The target is a glyoxalase from Actinomycetes, possibly a single domain of the full protein. Its binding site consists mainly of β-strands, with neighbouring loops.

Target sequence: MTTQRSLPNPTVWLTLQAHDAAALIDYYTTTFGFVVAARYDGDDGTVAHAELRWPEGVGGIMMGSYRPERAWCREPGSAGGYVATADPDALYRRVCESHAEVVVPLADTDYGSREFAVRDPEGNLWSFGSYPGTPAPVGKAQ

Starting minibinder, 82 residues: GEPLREVDVELTVRVTPSMIFPAMAIAALLSQAGVPAPFARLDPLSSVPADEDDPETRLETYRVRMEITAEQERAARELERR

A model of the two together, with the target as the first chain:
């Protein structure tokens, strides 16, 4: 019997819509290494709702097919994010082997992060780097 | 554990214009009922105004196809009856 370890759910999610959400989900999983935690498909090839998780920590994307008729729609191609990774070199090799569009080659930055940037097939910009963010402040009463 | 079986239910959810992904309401409804079905196929059946004073709020009904246990099916059927 295998005990499955559950990860904490994110409290902030990146959201995006895509012209071809199924293809973009495949790209995020095969090229970047996101894991699909949930996926609800429509009957017409659209993705109604999907949740992807970053395997190195607590982070996620909520995504689906572009629905311009909705009041809260987002034009595809203007989203993106920063993904902290413990091994940017390994990820960069994976990205290059997948022939992804690298817009900033892997390099050390002046602020102690090793980073690169990629444009995905829908035009969203992604940065990957070793900088993990400033440690969260200890609970501050107001 | 119990074997999984393919189950279809019809579920209705209230969808507001602030919902970027209205189908998330289906996932939430199932999860709250103890039916954590991370993978499903949704067939849209209808969308009608939920409130004549706010026509952007919709009642949307979906046929939801998922693979769940018999115990989970009973809970999903109870949601369907609502």
């Amino acid at each position: 019997m295998t005990t499955q370890r559950s990860l904490p759910n994110p409290t902030v999610w990146l959201t995006l819509q895509a012209h071809d959400a199924a293809a973009l989900i495949d790209y995020y999983t095969t090229t970047f290494g996101f894991v699909v935690a949930a996926r609800y498909d429509g009957d017409d090839g659209t993705v109604a709702h999907a949740e992807l998780r970053w395997p190195e920590g607590v982070g996620g994307i909520m995504m689906g097919s572009y629905r311009p008729e909705r009041a809260w729609c987002r034009e595809p191609g203007s989203a993106g994010g920063y993904v902290a990774t413990a091994d940017p070199d390994a990820l960069y090799r994976r990205v290059c082997e997948s022939h992804a569009e690298v817009v900033v080659p892997l390099a050390d930055t002046d602020y102690g992060s090793r980073e690169f940037a990629v444009r995905d097939p829908e035009g969203n910009l992604w940065s990957f780097g070793s900088y993990p963010g400033t440690p969260a402040p200890v609970g501050k009463a107001q | 554990g119990e074997p999984l079986r393919e189950v279809d239910v019809e579920l209705t959810v209230r969808v507001t214009p602030s919902m970027i992904f209205p189908a998330m309401a289906i996932a939430a409804l199932l999860s709250q009922a103890g039916v954590p079905a991370p993978f499903a196929r949704l067939d849209p059946l209808s969308s009608v105004p939920a409130d004549e004073d706010d026509p952007e709020t919709r009642l949307e009904t979906y046929r939801v196809r998922m693979e769940i246990t018999a115990e989970q099916e009973r809970a999903a059927r109870e949601l369907e009856r609502r």

The target's strands contribute Val36 through Gly42, Ala48, His49, Glu51 and Met62 to the site, and its loops add Asp43, Arg70, Ala71 and Trp72. All structures and outcomes here are computed predictions of the interface, not measurements. The starting design, which cannot be placed reliably on the target, is the first baseline.

With Pro22→Glu/Phe39→Arg/Leu42→Tyr, binding is expected to decrease relative to the baseline. Neither design docks convincingly, so contacts cannot explain the difference. The mutations are dropped.

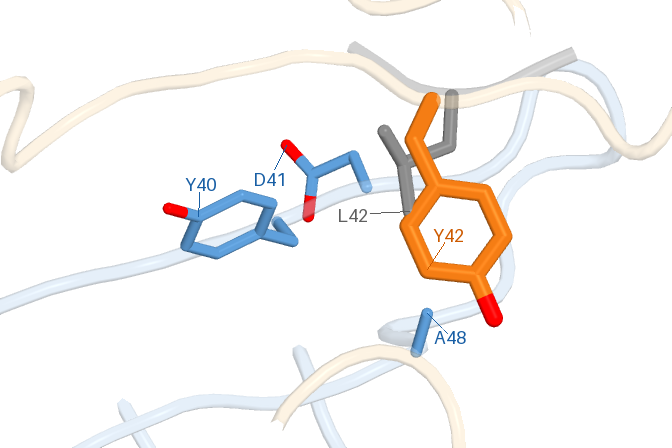
Leu42→Tyr, with the old side chain in gray, the new one in orange, and target Tyr40, Asp41 and Ala48 in blue. Throughout, dashed lines are the polar contacts of just the one model drawn; a bond that most other predictions lack is treated as absent in the text.

Relative to the baseline, Pro38→Val/Phe39→Gln/Asp43→Lys leaves the predicted association about the same. With these changes in and just before the binder's second strand, its placement remains uncertain, and none is kept.

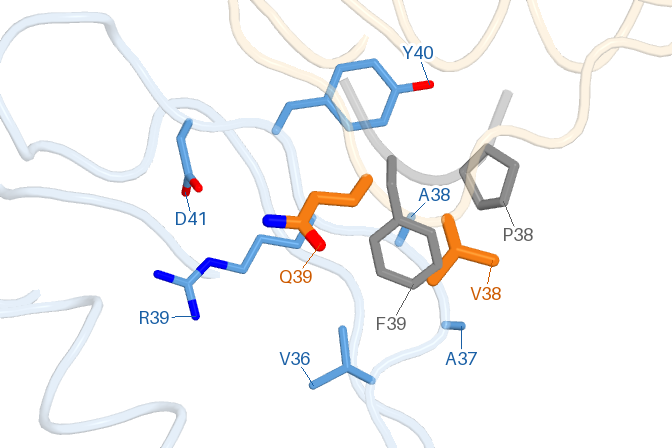
Pro38→Val/Phe39→Gln beside target Val36 through Asp41.

The Ile20→Pro mutant is predicted to outperform the baseline, and replaces it. The binder now takes a defined position, with its loop residue Pro20 lying against target Trp72 and making a backbone hydrogen bond to target Gln17. Proline restricts the backbone and sits well on aromatic rings, and either property may help settle the loop.

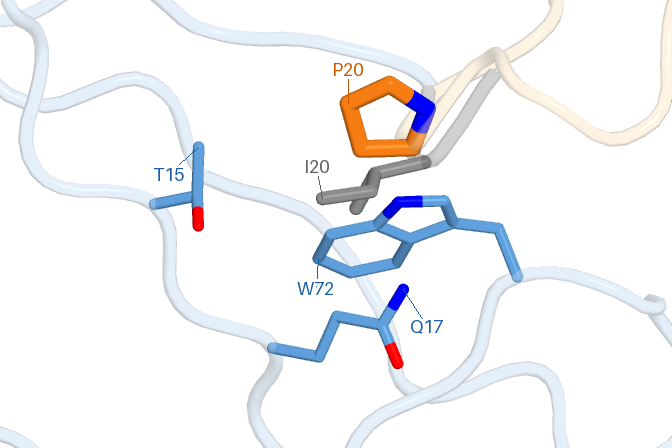
Ile20→Pro near target Thr15, Gln17 and Trp72.

The prediction for Ser31→Gln/Asp43→Arg is enhanced affinity, and both mutations join the baseline. Binder Asp43 sits close to the target's own Asp43, pairing like charges, whereas arginine lies against that residue and forms a salt bridge. Binder position 31, in the first helix, makes no lasting contact in either form. The charge reversal is the likelier cause, though it is not tested alone.

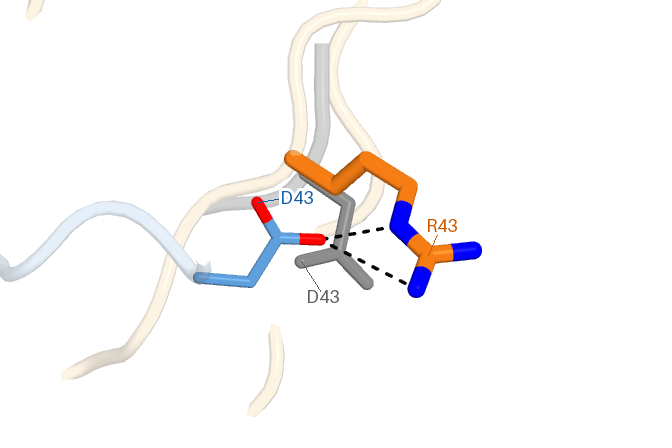
Binder Asp43→Arg opposite target Asp43.

With Phe21→Trp, binding is expected to fall below the baseline, so phenylalanine stays. From its loop, binder Phe21 touches target Gln17, His49 and Met62 through Gly64. Tryptophan adds target Thr15 and Leu16 but loses His49, suggesting that the larger ring fits only by shifting away from a useful partner.

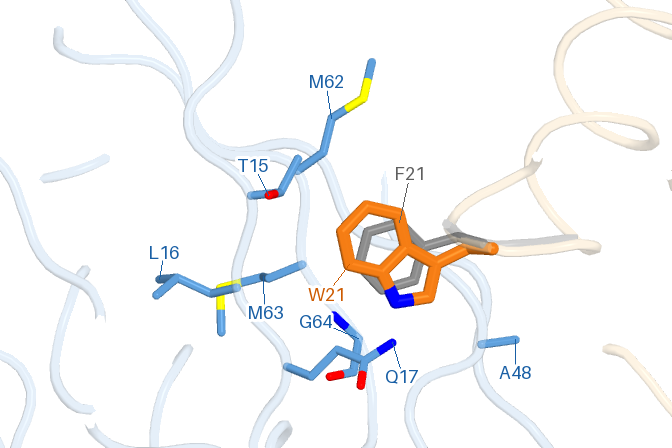
Phe21→Trp among target Thr15 through Gln17, Ala48 and Met62 through Gly64.

Compared with the baseline, Ser18→Asp/Ala40→Leu greatly weakens the predicted association and is discarded. Binder Ser18 only grazes target Trp72, but binder Ala40 pairs its backbone with target Arg39 and Asp41 and rests against target Tyr40. The mutant has no reliable placement. Leucine may crowd the strand pairing, although the new aspartate could also be responsible.

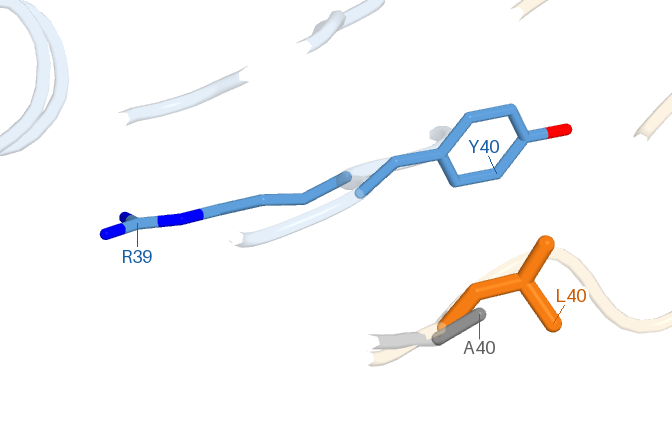
Ala40→Leu beside target Arg39 and Tyr40.

The Pro20→Phe mutant is predicted to underperform the baseline and is not kept. Phenylalanine retains target Trp72 and reaches Cys73 and Arg74, while binder Phe21 picks up target Thr15. The wider contact does not explain the decline, which may reflect the loss of proline's backbone restraint.

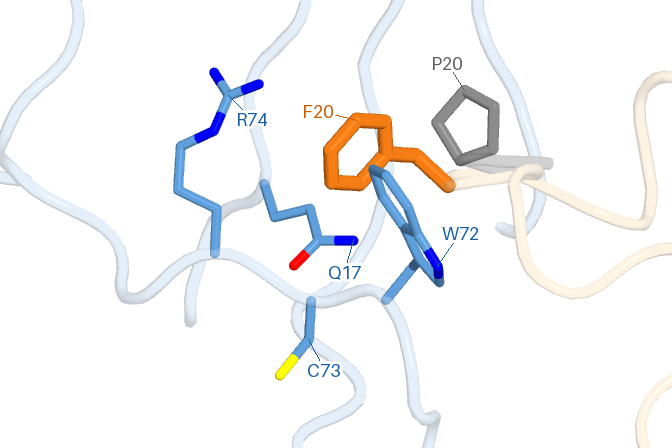
Pro20→Phe near target Gln17, Trp72, Cys73 and Arg74.

For Ile26→Phe, the prediction is reduced affinity, and the baseline stands. Either side chain meets target Tyr40 from the first helix, but in the mutant binder Pro22 loses target Arg70 as binder Phe21 gains target Thr15. The bulkier ring may nudge the helix out of position.

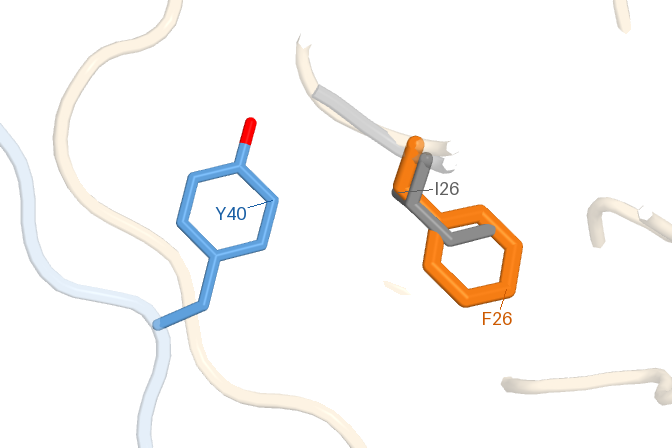
Ile26→Phe beside target Tyr40.

With Ala27→Met, binding is expected to increase, and this mutant becomes the baseline. Alanine reaches only target Tyr40, while methionine keeps that contact and extends to target His49. A long, flexible side chain plausibly fills the space between the binder's helix and these rings.

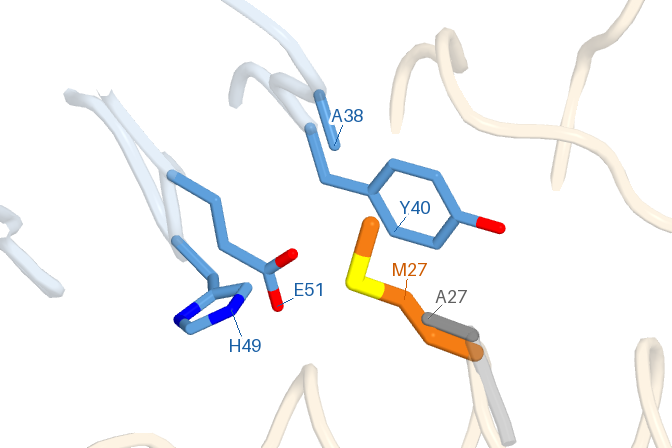
Ala27→Met near target Ala38, Tyr40, His49 and Glu51.

Relative to the baseline, Leu4→Glu/Glu6→Pro/Phe21→Ser leaves the modelled association essentially unchanged and is not adopted. Binder positions 4 and 6 have no persistent target partner. Ser21 gives up most of phenylalanine's packing but keeps target His49 and hydrogen-bonds to the backbone of target Ala48, while binder Ala23 gains target Tyr40. These gains may offset the lost ring.

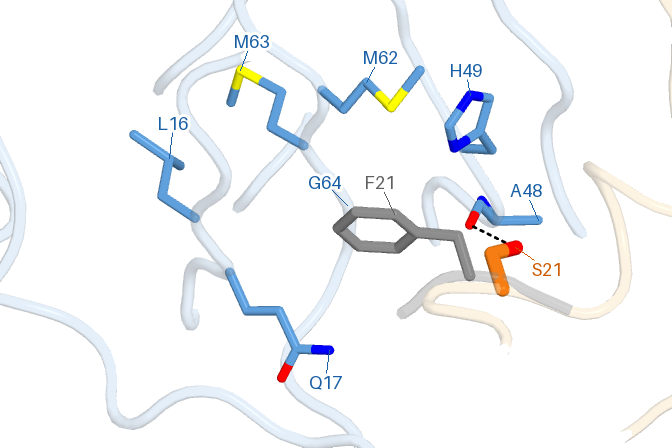
Phe21→Ser with target Gln17, Ala48, His49 and Met62 through Gly64.

The Arg41→Lys/Glu56→Val/Glu60→Asp mutant is predicted to underperform the baseline and is dropped. Binder position 41 brushes target Asp41 either way, and Val56 loses a marginal contact with target Ala71. In the binder's third strand, Asp60 loses the salt bridge that Glu60 makes with target Arg70. Aspartate's shorter reach is a plausible cause, though the mutations are not separated.

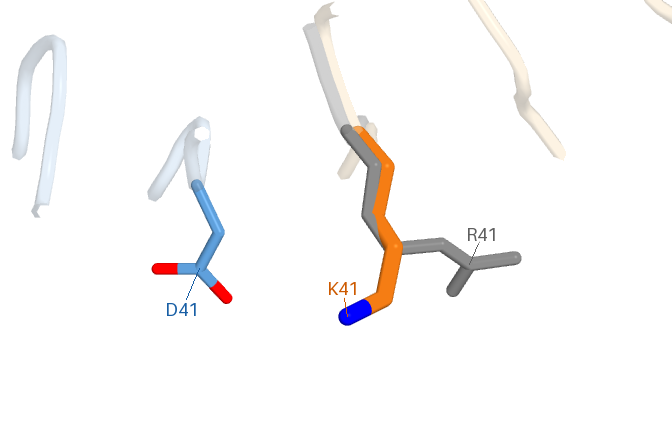
Arg41→Lys beside target Asp41.

The prediction for Ser18→Gln/Leu30→Glu/Arg43→Asn is sharply reduced affinity, so the baseline holds. Binder Ser18 and Leu30 only skim target Trp72 and Tyr40, respectively, while Arg43 supplies the salt bridge to target Asp43. The mutant no longer docks reliably. Removing that bridge and placing a charge near the tyrosine could both contribute.

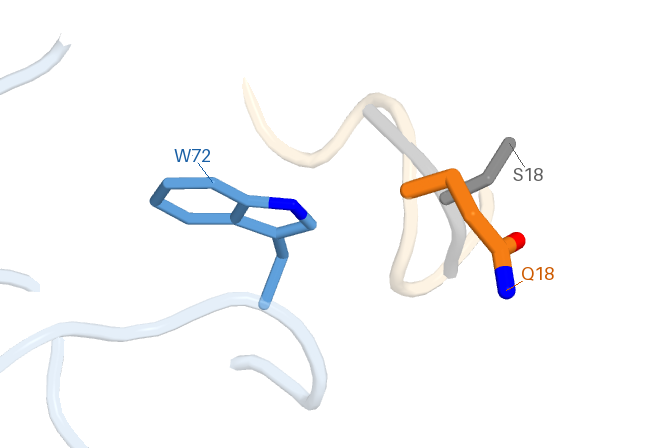
Ser18→Gln, laid onto the earlier design's pose, near target Trp72.

With Phe21→Ser/Glu71→Ala, binding is expected to stay level with the baseline, which is retained. Serine again trades broad packing for a hydrogen bond to the backbone of target Ala48, and binder Ala23 gains target Tyr40 and His49. Binder position 71, in the second helix, does not engage the target.

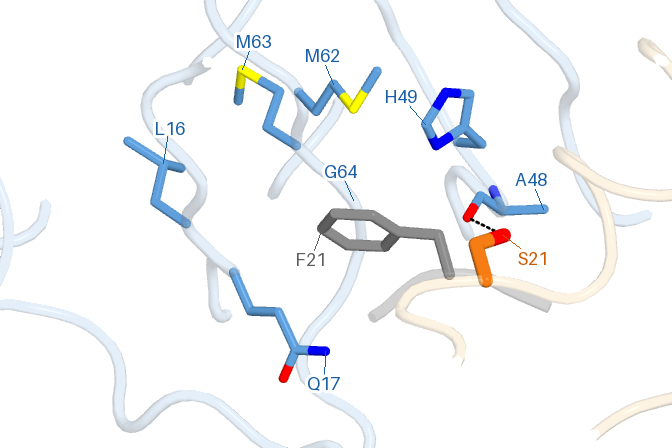
Phe21→Ser near target Gln17, Ala48, His49 and Met62.

Against the baseline, Pro20→Glu/Phe39→Glu weakens the predicted association and is set aside. Binder Glu20 keeps target Trp72, hydrogen-bonds to target Thr15 and Gln17, and forms a salt bridge with target Arg74. Binder Arg41 also gains a hydrogen bond to the backbone of target Gly42. However, where binder Phe39 covers target Ala38 and Arg39, glutamate only grazes Arg39 and Tyr40. The new polar contacts apparently cannot make up for lost aromatic packing, lost loop rigidity, or both.

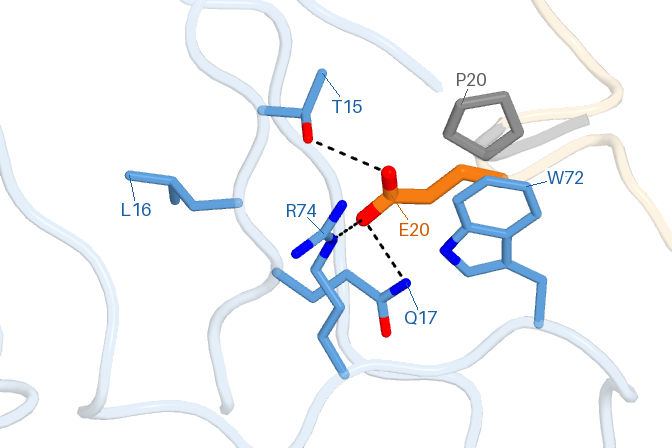
Pro20→Glu among target Thr15 through Gln17, Trp72 and Arg74.

The Glu71→Ala mutant is predicted to perform like the baseline and is not carried forward. Neither side chain holds a contact with the target. This suggests that Phe21→Ser is also roughly neutral in their earlier combination.

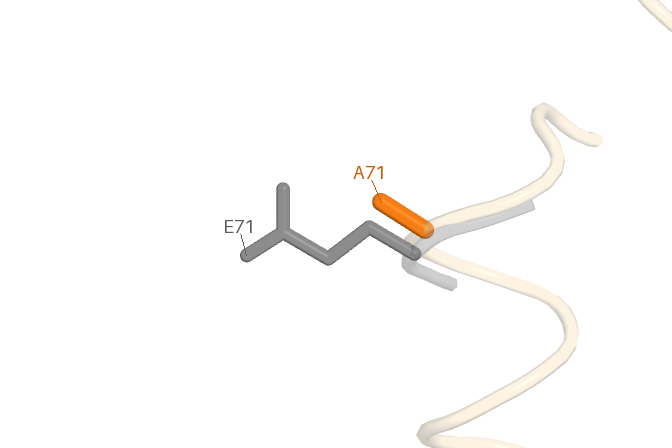
Glu71→Ala, with no target residue close enough to draw.

For Phe39→Arg, the prediction is reduced affinity, and the baseline keeps phenylalanine. Arginine still touches target Arg39 but loses target Ala38. It also brings like charges together, so a neutral ring probably suits this surface better.

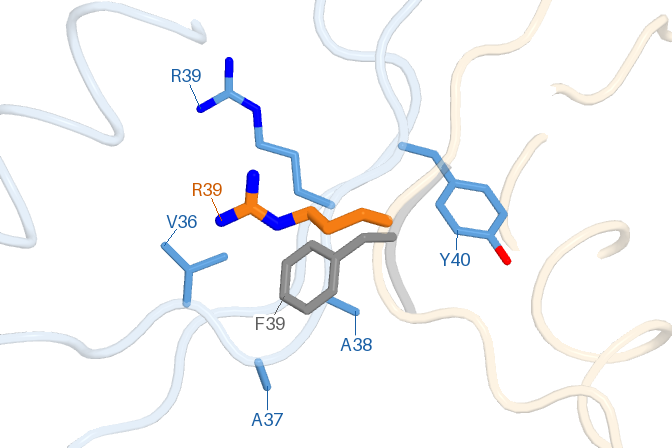
Phe39→Arg beside target Val36 through Tyr40.

With Phe21→Ser/Gln32→Glu/Glu67→Thr, binding is expected to increase, and all three mutations enter the baseline. Binder Ser21 again exchanges the ring's broad packing for the hydrogen bond to target Ala48, keeping His49. Binder Ala23 moves from target Ala48 to Tyr40 and His49, and binder Phe39 gains target Val36. Binder positions 32 and 67 make no lasting contact, and serine looks neutral in earlier mutants, so the contacts do not tie the gain to any one mutation.

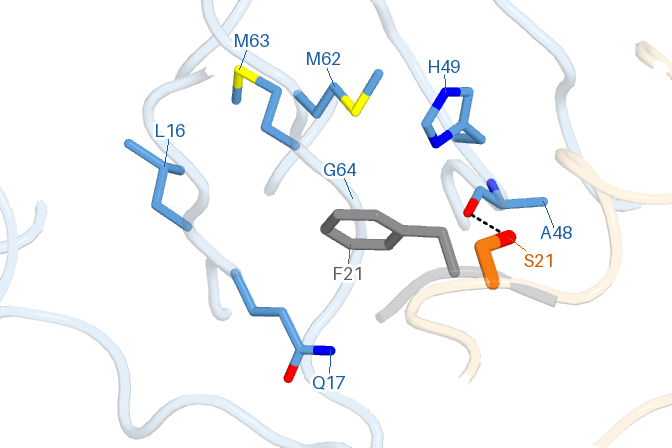
Phe21→Ser beside target Gln17, Ala48, His49 and Met62 through Gly64.

This mutant is the best design overall, with a confidently modelled interface and far better predicted binding than the start. It carries Ile20→Pro/Phe21→Ser/Ala27→Met/Ser31→Gln/Gln32→Glu/Asp43→Arg/Glu67→Thr.

Final sequence: GEPLREVDVELTVRVTPSMPSPAMAIMALLQEAGVPAPFARLRPLSSVPADEDDPETRLETYRVRMTITAEQERAARELERR

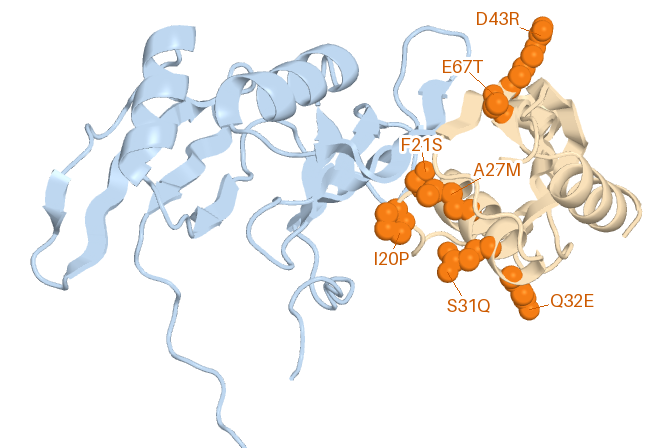
The whole final complex, with the target in pale blue, the binder in pale orange, and side chains that differ from the start as orange spheres.

The predictions favor a binder that pairs a strand with the target's, using the backbones of Pro38, Ala40 and Leu42 to hydrogen-bond to target Arg39, Asp41 and Asp43. Along that binder strand, they favor phenylalanine at 39, probably a small residue at 40, and arginine at 43. The arginine still contacts target Asp43 in the final model, although the salt bridge appears only in earlier ones.

Nonpolar residues on the binder's first helix cover the adjoining surface: Ala23, Ile26 and Met27 gather around target Tyr40, and Ala23, Met24 and Met27 around target His49. Proline is preferred at binder position 20, against target Trp72, while position 21 accepts either phenylalanine or a hydrogen-bonding serine. Binder Pro22 and Glu60 hold target Arg70.

The predictions disfavor phenylalanine at binder positions 20 and 26, tryptophan at 21 and arginine at 39. Combined mutants caution, less certainly, against glutamate at 39, bulk at 40, an acid or the loss of arginine at 43, and a shorter acid at 60.